The target is the SprT-like domain-containing protein from Candidatus Berkelbacteria.

Target sequence: MEIIRDNNWLKFRLETIWTKHFPDVALKNNVFVRFGRKSKTRLGSITLGRRNTENPNTIITINGYFIDESIPEFVVDAVLSHELTHYAQGFCSPHEQAFRHPHRGGVVKNEMTGRGLDAILKAEKKWIKENWPNYIKKNS

Starting minibinder sequence: MKIEFPTADMSKEKQIKAIILEMINDVYFFFKVRKKIIERGKETGDKEETINQLKLLIKVFIEDQILKLLQIIKIINQ

The predicted pose of the binder on its target:
Amino acid sequence: MEIIRDNNWLKFRLETIWTKHFPDVALKNNVFVRFGRKSKTRLGSITLGRRNTENPNTIITINGYFIDESIPEFVVDAVLSHELTHYAQGFCSPHEQAFRHPHRGGVVKNEMTGRGLDAILKAEKKWIKENWPNYIKKNS
Amino acid sequence: MKIEFPTADMSKEKQIKAIILEMINDVYFFFKVRKKIIERGKETGDKEETINQLKLLIKVFIEDQILKLLQIIKIINQ
């Protein structure tokens, strides 16, 4: 069975995570998800699209290295969950901004834990620590 | 429940066990989310939106379970 990791696969993963762990978070604008450039350090990102509109799109970008299916699916799911947490907290999103500094004070980790994502966060952190340096050495 | 995620360095048995445990946990989350959707629908009175959300929940749950079964088949065939 071939599993093709393309942007449609990412959309399916995001839908699954949203439905399971973020059922209270409304889709208040267009949210797009895509693979981006290969990066040694940035696993994912969230940005706003064109800001000259009244309701800009949100764009979730996943590291292009993660197209490689040798990188476990749960790693990609954890990164998507992190970016969706930013969306829920109002960062790059029409939701009310809950925190001035989205990467300080553990606010993302705390919300992920409260949504039942602590196990996947721990697994992703462990996998990155143990495997990512070696992966980058071999593939960059 | 102790959740393990499958990695390539695990034995085939351990990888399959991890996927099955994820599938079981997903059943728990399915019913939890279903309950929340129904409760929200009672609060808003929006029956059409409630039905649409339940349809999406069912679709996503089934598709994800099928994907996990296909992963198990792939491991068996390695």

Every structure and binding outcome here is a prediction, with no experimental measurement behind it.

## Mutant 1: L67I

We begin on the binder's second helix, where L67 rests against target I3 and F12. With L67I, predicted affinity is about the same, so the starting design remains our reference, the best so far. Isoleucine reaches the same partners, and binder K59 gains a salt bridge to target E15. This hydrophobic patch seems to accept either shape.

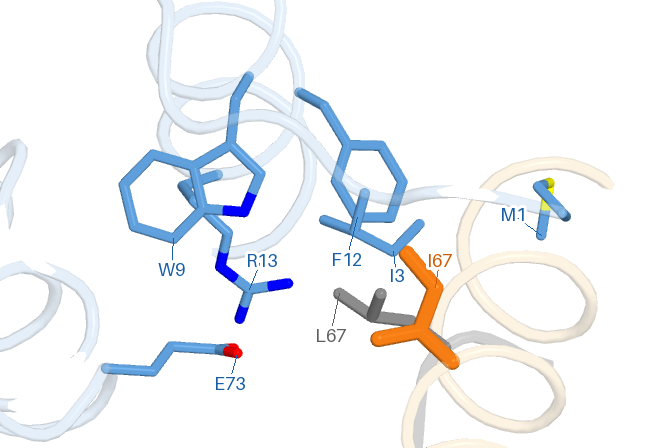
L67I, with the old side chain in gray, the new one in orange, and target residues including I3 and F12 in blue. Only one of the repeated predictions is pictured each time, with dashes for its possible hydrogen bonds; the text goes by what most predictions agree on, which may be fewer bonds.

## Mutant 2: K36F

On the first helix, binder K36 only grazes target P23, and K36F makes it aromatic. This mutant is predicted to bind worse. It cannot be placed reliably on the target, so we have no contacts to explain why.

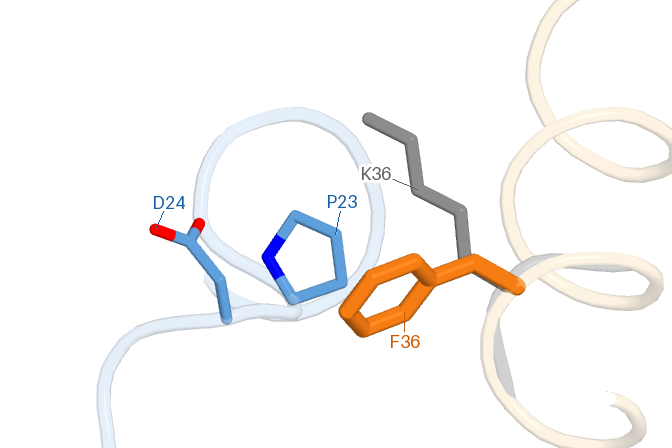
K36F laid onto the reference pose, beside target P23 and D24.

## Mutant 3: V60H

Binder V60, in the second helix, lies against target E15 and T16. Make the mutation V60H, and predicted affinity is far lower. The binding arrangement becomes uncertain, perhaps because a larger, polar ring fits poorly against the target helix.

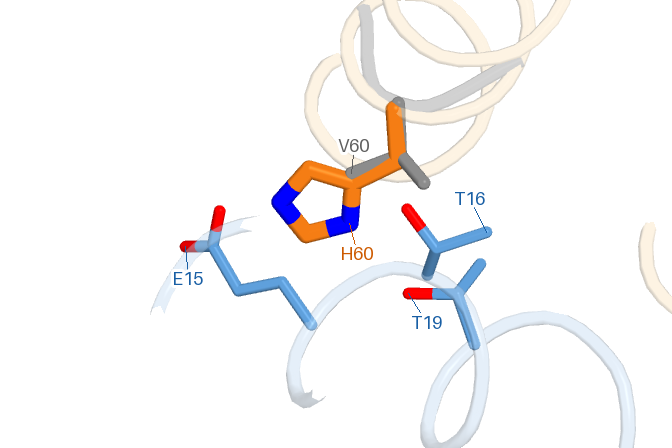
V60H overlaid on the reference pose, with target E15, T16 and T19.

## Mutant 4: K74L

Farther along that binder helix, K74 forms a salt bridge with target E69. K74L removes the charge, and the mutant underperforms in silico. No dependable model of the complex emerges, but leucine cannot make that bridge, which is a plausible cost.

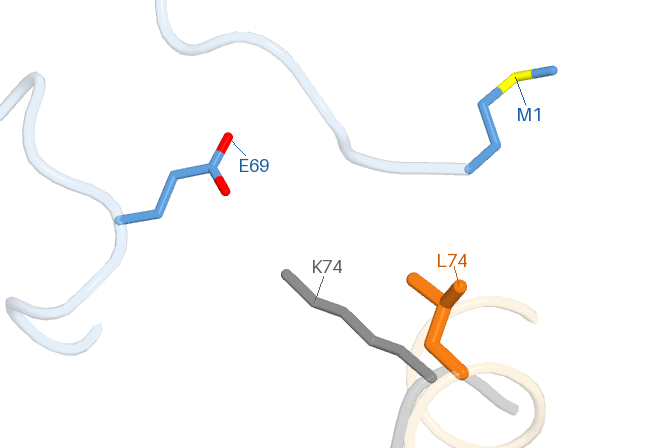
K74L near target M1 and E69.

## Mutant 5: D26E

Now consider D26 on the binder's first helix, which touches target K20 and pairs with its charge. D26E keeps the acid and adds one methylene. The result is far inferior by the score. With its placement unresolved, we can only suspect that the acid's reach matters.

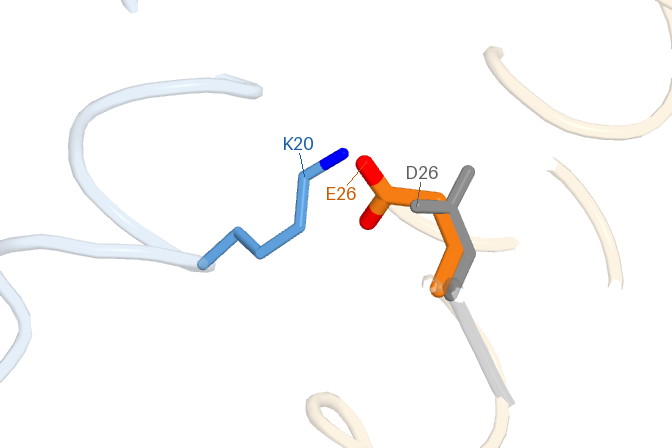
D26E superimposed on the reference pose, next to target K20.

## Mutant 6: F5Y

In a binder loop, F5 nestles among target F74, A119, I120 and A123. F5Y adds a hydroxyl to the ring. This mutant outperforms the start in silico and becomes the reference. Tyrosine meets the same hydrophobic residues, so the ring's role appears preserved, though the contacts do not reveal what the hydroxyl contributes.

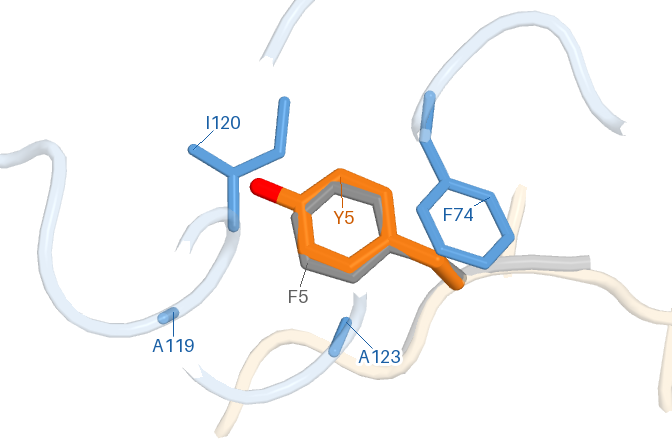
F5Y among target F74, A119, I120 and A123.

## Mutant 7: F29L

Binder F29, on the first helix, leans on target K20 and H21. F29L trades its ring for a smaller aliphatic side chain. Predicted affinity is higher, and the reference now carries F5Y+F29L. Leucine touches K20 but not H21 in this model, while binder D64 gains a salt bridge to K20. Less bulk may let that target lysine settle between the binder's acids.

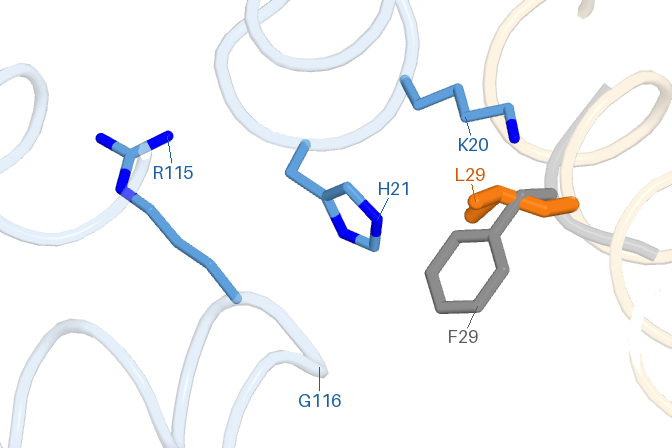
F29L with target residues including K20 and H21.

## Mutant 8: V33T

One turn along, binder V33 contacts target K20 and P23. V33T keeps the branched shape but swaps a methyl for a hydroxyl. It is predicted to bind worse than the reference. Threonine retains both contacts and hydrogen bonds to the K20 backbone; elsewhere, binder I37 reaches P23 and binder Q71 loses its hydrogen bond to target E73. The new bond may not repay the cost of stripping water from the hydroxyl.

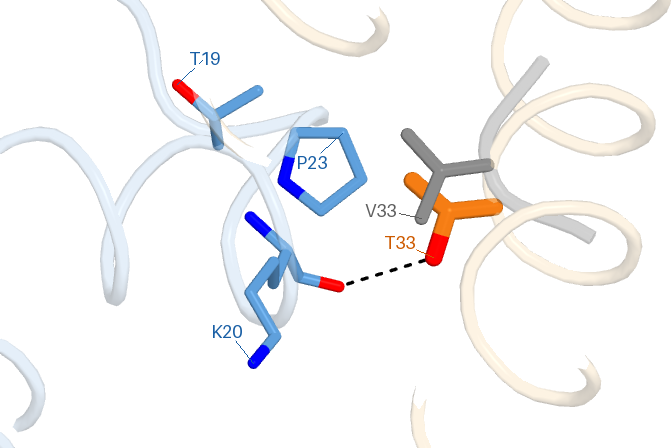
V33T beside target T19, K20 and P23.

## Mutant 9: D26T

What happens if binder D26, the salt bridge partner of target K20, becomes neutral? D26T underperforms badly in silico. We get no trustworthy bound structure, but the missing charge pair is a likely cause.

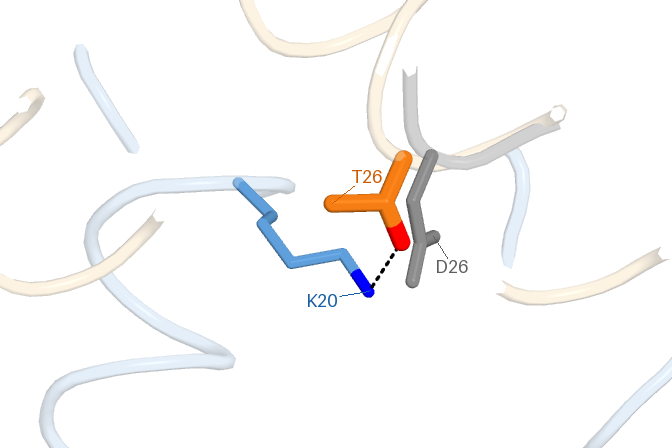
D26T next to target K20.

## Mutant 10: D26E

Here is D26E on the F5Y+F29L background, where the binder's aspartate still bridges to target K20. Predicted affinity is again far lower. This time we can see glutamate lying against K20 and keeping the salt bridge, while binder L67 picks up target F12 and binder Q71 loses its bond to target E73. Charge alone seems insufficient; the longer side chain may shift how the binder sits.

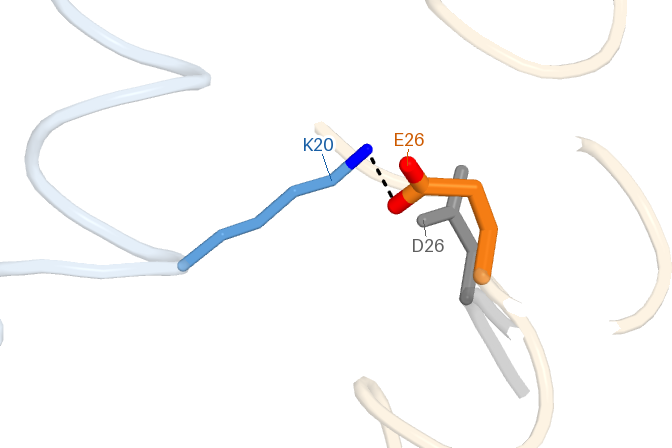
D26E with target K20.

## Mutant 11: V60H

In the current reference, binder V60 touches target E15, T16 and T19. On this background, V60H is inferior by the score. Histidine keeps E15 and T19 but loses T16. Despite some new contacts elsewhere, binder L56 and K59 both let go of target E15, and binder Q71 loses its hydrogen bond. The ring probably disturbs the fit of its neighbors.

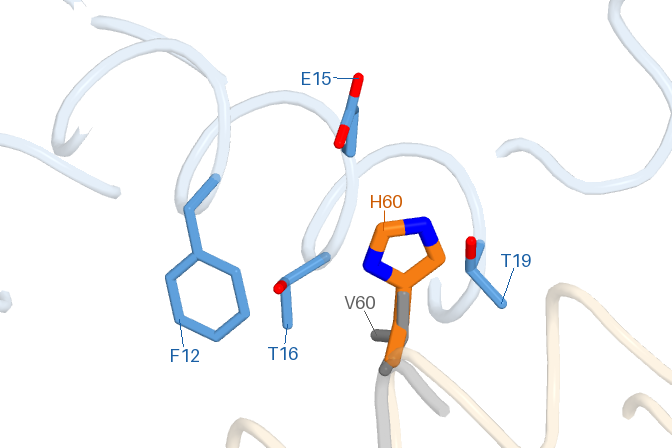
V60H alongside target F12, E15, T16 and T19.

## Mutant 12: Y5T

Back in the loop, binder Y5 covers target F74, A119, I120 and A123. Y5T retains a hydroxyl on a much shorter side chain, and is predicted to bind far worse. Its position on the target is uncertain. Since both phenylalanine and tyrosine serve here, the large ring is probably what this patch needs.

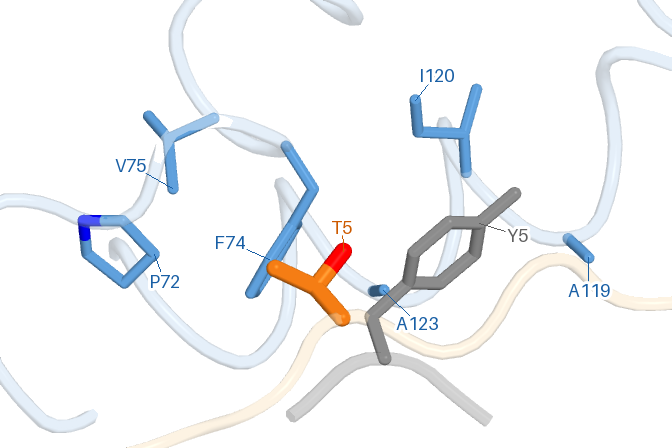
Y5T laid onto the reference pose, with target residues including F74, A119, I120 and A123.

## Mutant 13: V60R

V60R puts a long, positive side chain where the binder's valine meets target E15, T16 and T19. The mutant underperforms by a wide margin in silico. Arginine contacts target F12 and E15 and forms a salt bridge to E15, but gives up T16 and T19. Binder L56 and K59 again lose E15. One bridge thus replaces another, apparently at the expense of close packing.

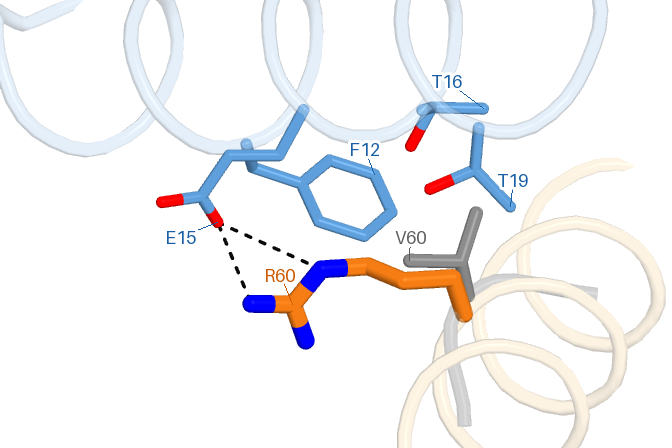
V60R near target F12, E15, T16 and T19.

## Mutant 14: T7Y

Binder T7 sits in the loop against target F74, and T7Y offers that residue an aromatic neighbor. Predicted affinity is much lower. There may be too little room for another ring, although without a reliable complex that remains a guess.

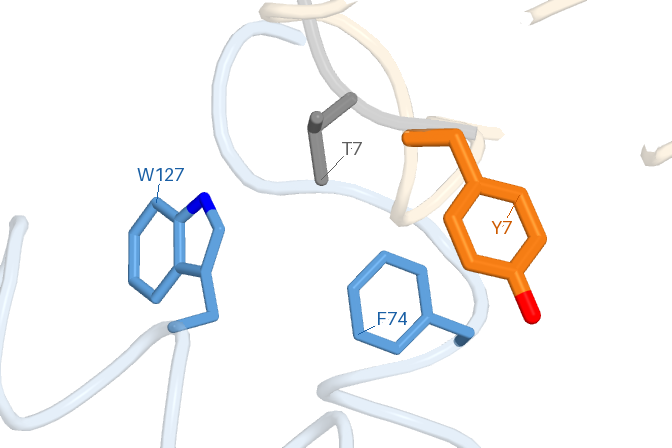
T7Y overlaid on the reference pose, near target F74 and W127.

## Mutant 15: L29E

Binder L29 lies along target K20, so L29E places an acid near a positive charge. By the score, this mutant is far inferior. Glutamate makes no lasting target contact, binder D64 loses its salt bridge to target R13, and binder Q71 loses its hydrogen bond. Position 29 seems better suited to nonpolar contact with the lysine's hydrocarbon stem.

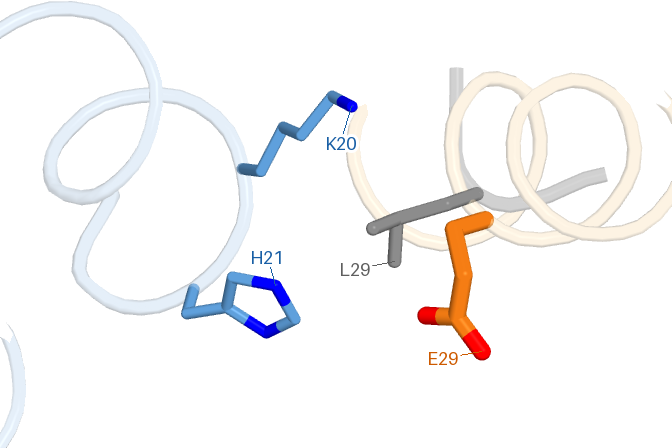
L29E beside target K20 and H21.

## Mutant 16: V33A

We return to binder V33, against target K20 and P23, and trim it to a methyl with V33A. This mutant is predicted to bind far better, making F5Y+F29L+V33A the reference. Alanine keeps both partners, binder D26 now rests on K20, and binder K36 meets target P23 and D24. Binder K68 also escapes a like-charge approach to K20, although the bridges from binder K59 to target E15 and binder D64 to K20 disappear. A small, unbranched residue probably lets the first helix sit closer than valine or threonine allows.

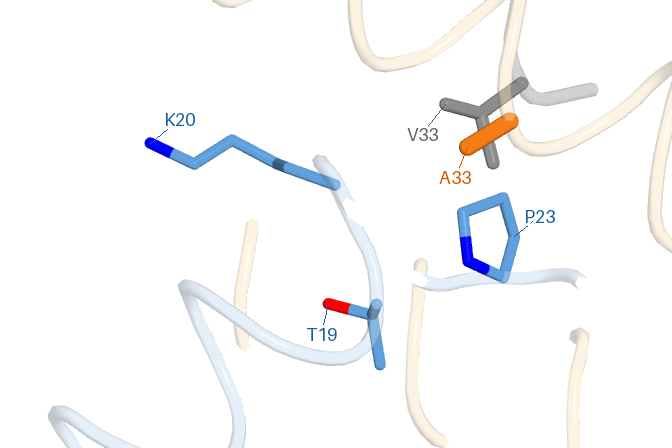
V33A with target T19, K20 and P23.

## Mutant 17: N25D

Binder N25, on the first helix, has no consistent contact with the target. N25D turns its amide into an acid, and predicted affinity is lower. Aspartate finds no partner either, but binder K68 again comes near the positive target K20. That repulsion may contribute, though the link is indirect.

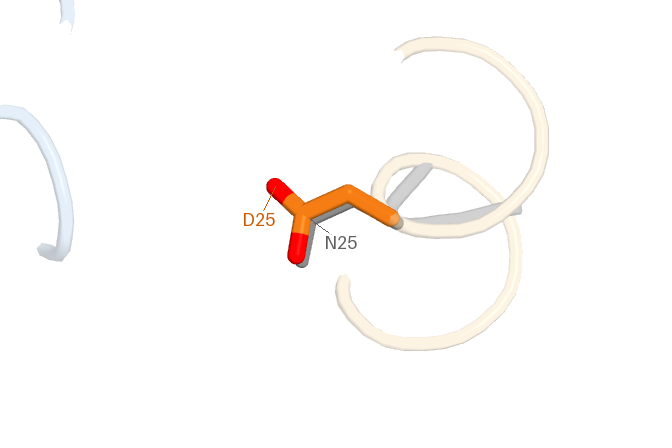
N25D, with no target residue close enough to draw.

## What the predictions favor

The best design overall is F5Y+F29L+V33A, with far higher predicted affinity than the start.

Final sequence: MKIEYPTADMSKEKQIKAIILEMINDVYLFFKARKKIIERGKETGDKEETINQLKLLIKVFIEDQILKLLQIIKIINQ

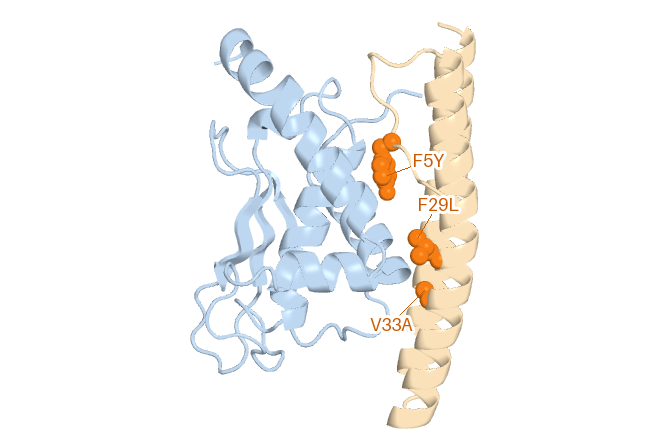
The final complex, with the target in pale blue, the binder in pale orange, and the side chains changed by F5Y+F29L+V33A as orange spheres.

So what does this target want? In the binder's loop, the predictions favor an aromatic ring at position 5, preferably tyrosine, against target F74, A119, I120 and A123, with a compact threonine at 7.

Along the first helix, they favor aspartate at 26 to pair with target K20, leucine at 29 to lie against it, and a small alanine at 33 beside target P23. The uncharged asparagine at 25 and the lysine at 36 are worth keeping.

On the second helix, they favor compact valine at 60 against target E15, T16 and T19, leucine or isoleucine at 67 near target F12, and lysine over leucine at 74. Binder D64 bridges to target R13 in the final model, though no mutant tests it directly.

The predictions argue against lengthening or neutralizing the acid at 26, removing the ring at 5, and adding bulk at 7 or 60. They also discourage trading nonpolar packing at 29, 33 or 60 for a polar group, even when a hydrogen bond or salt bridge looks within reach.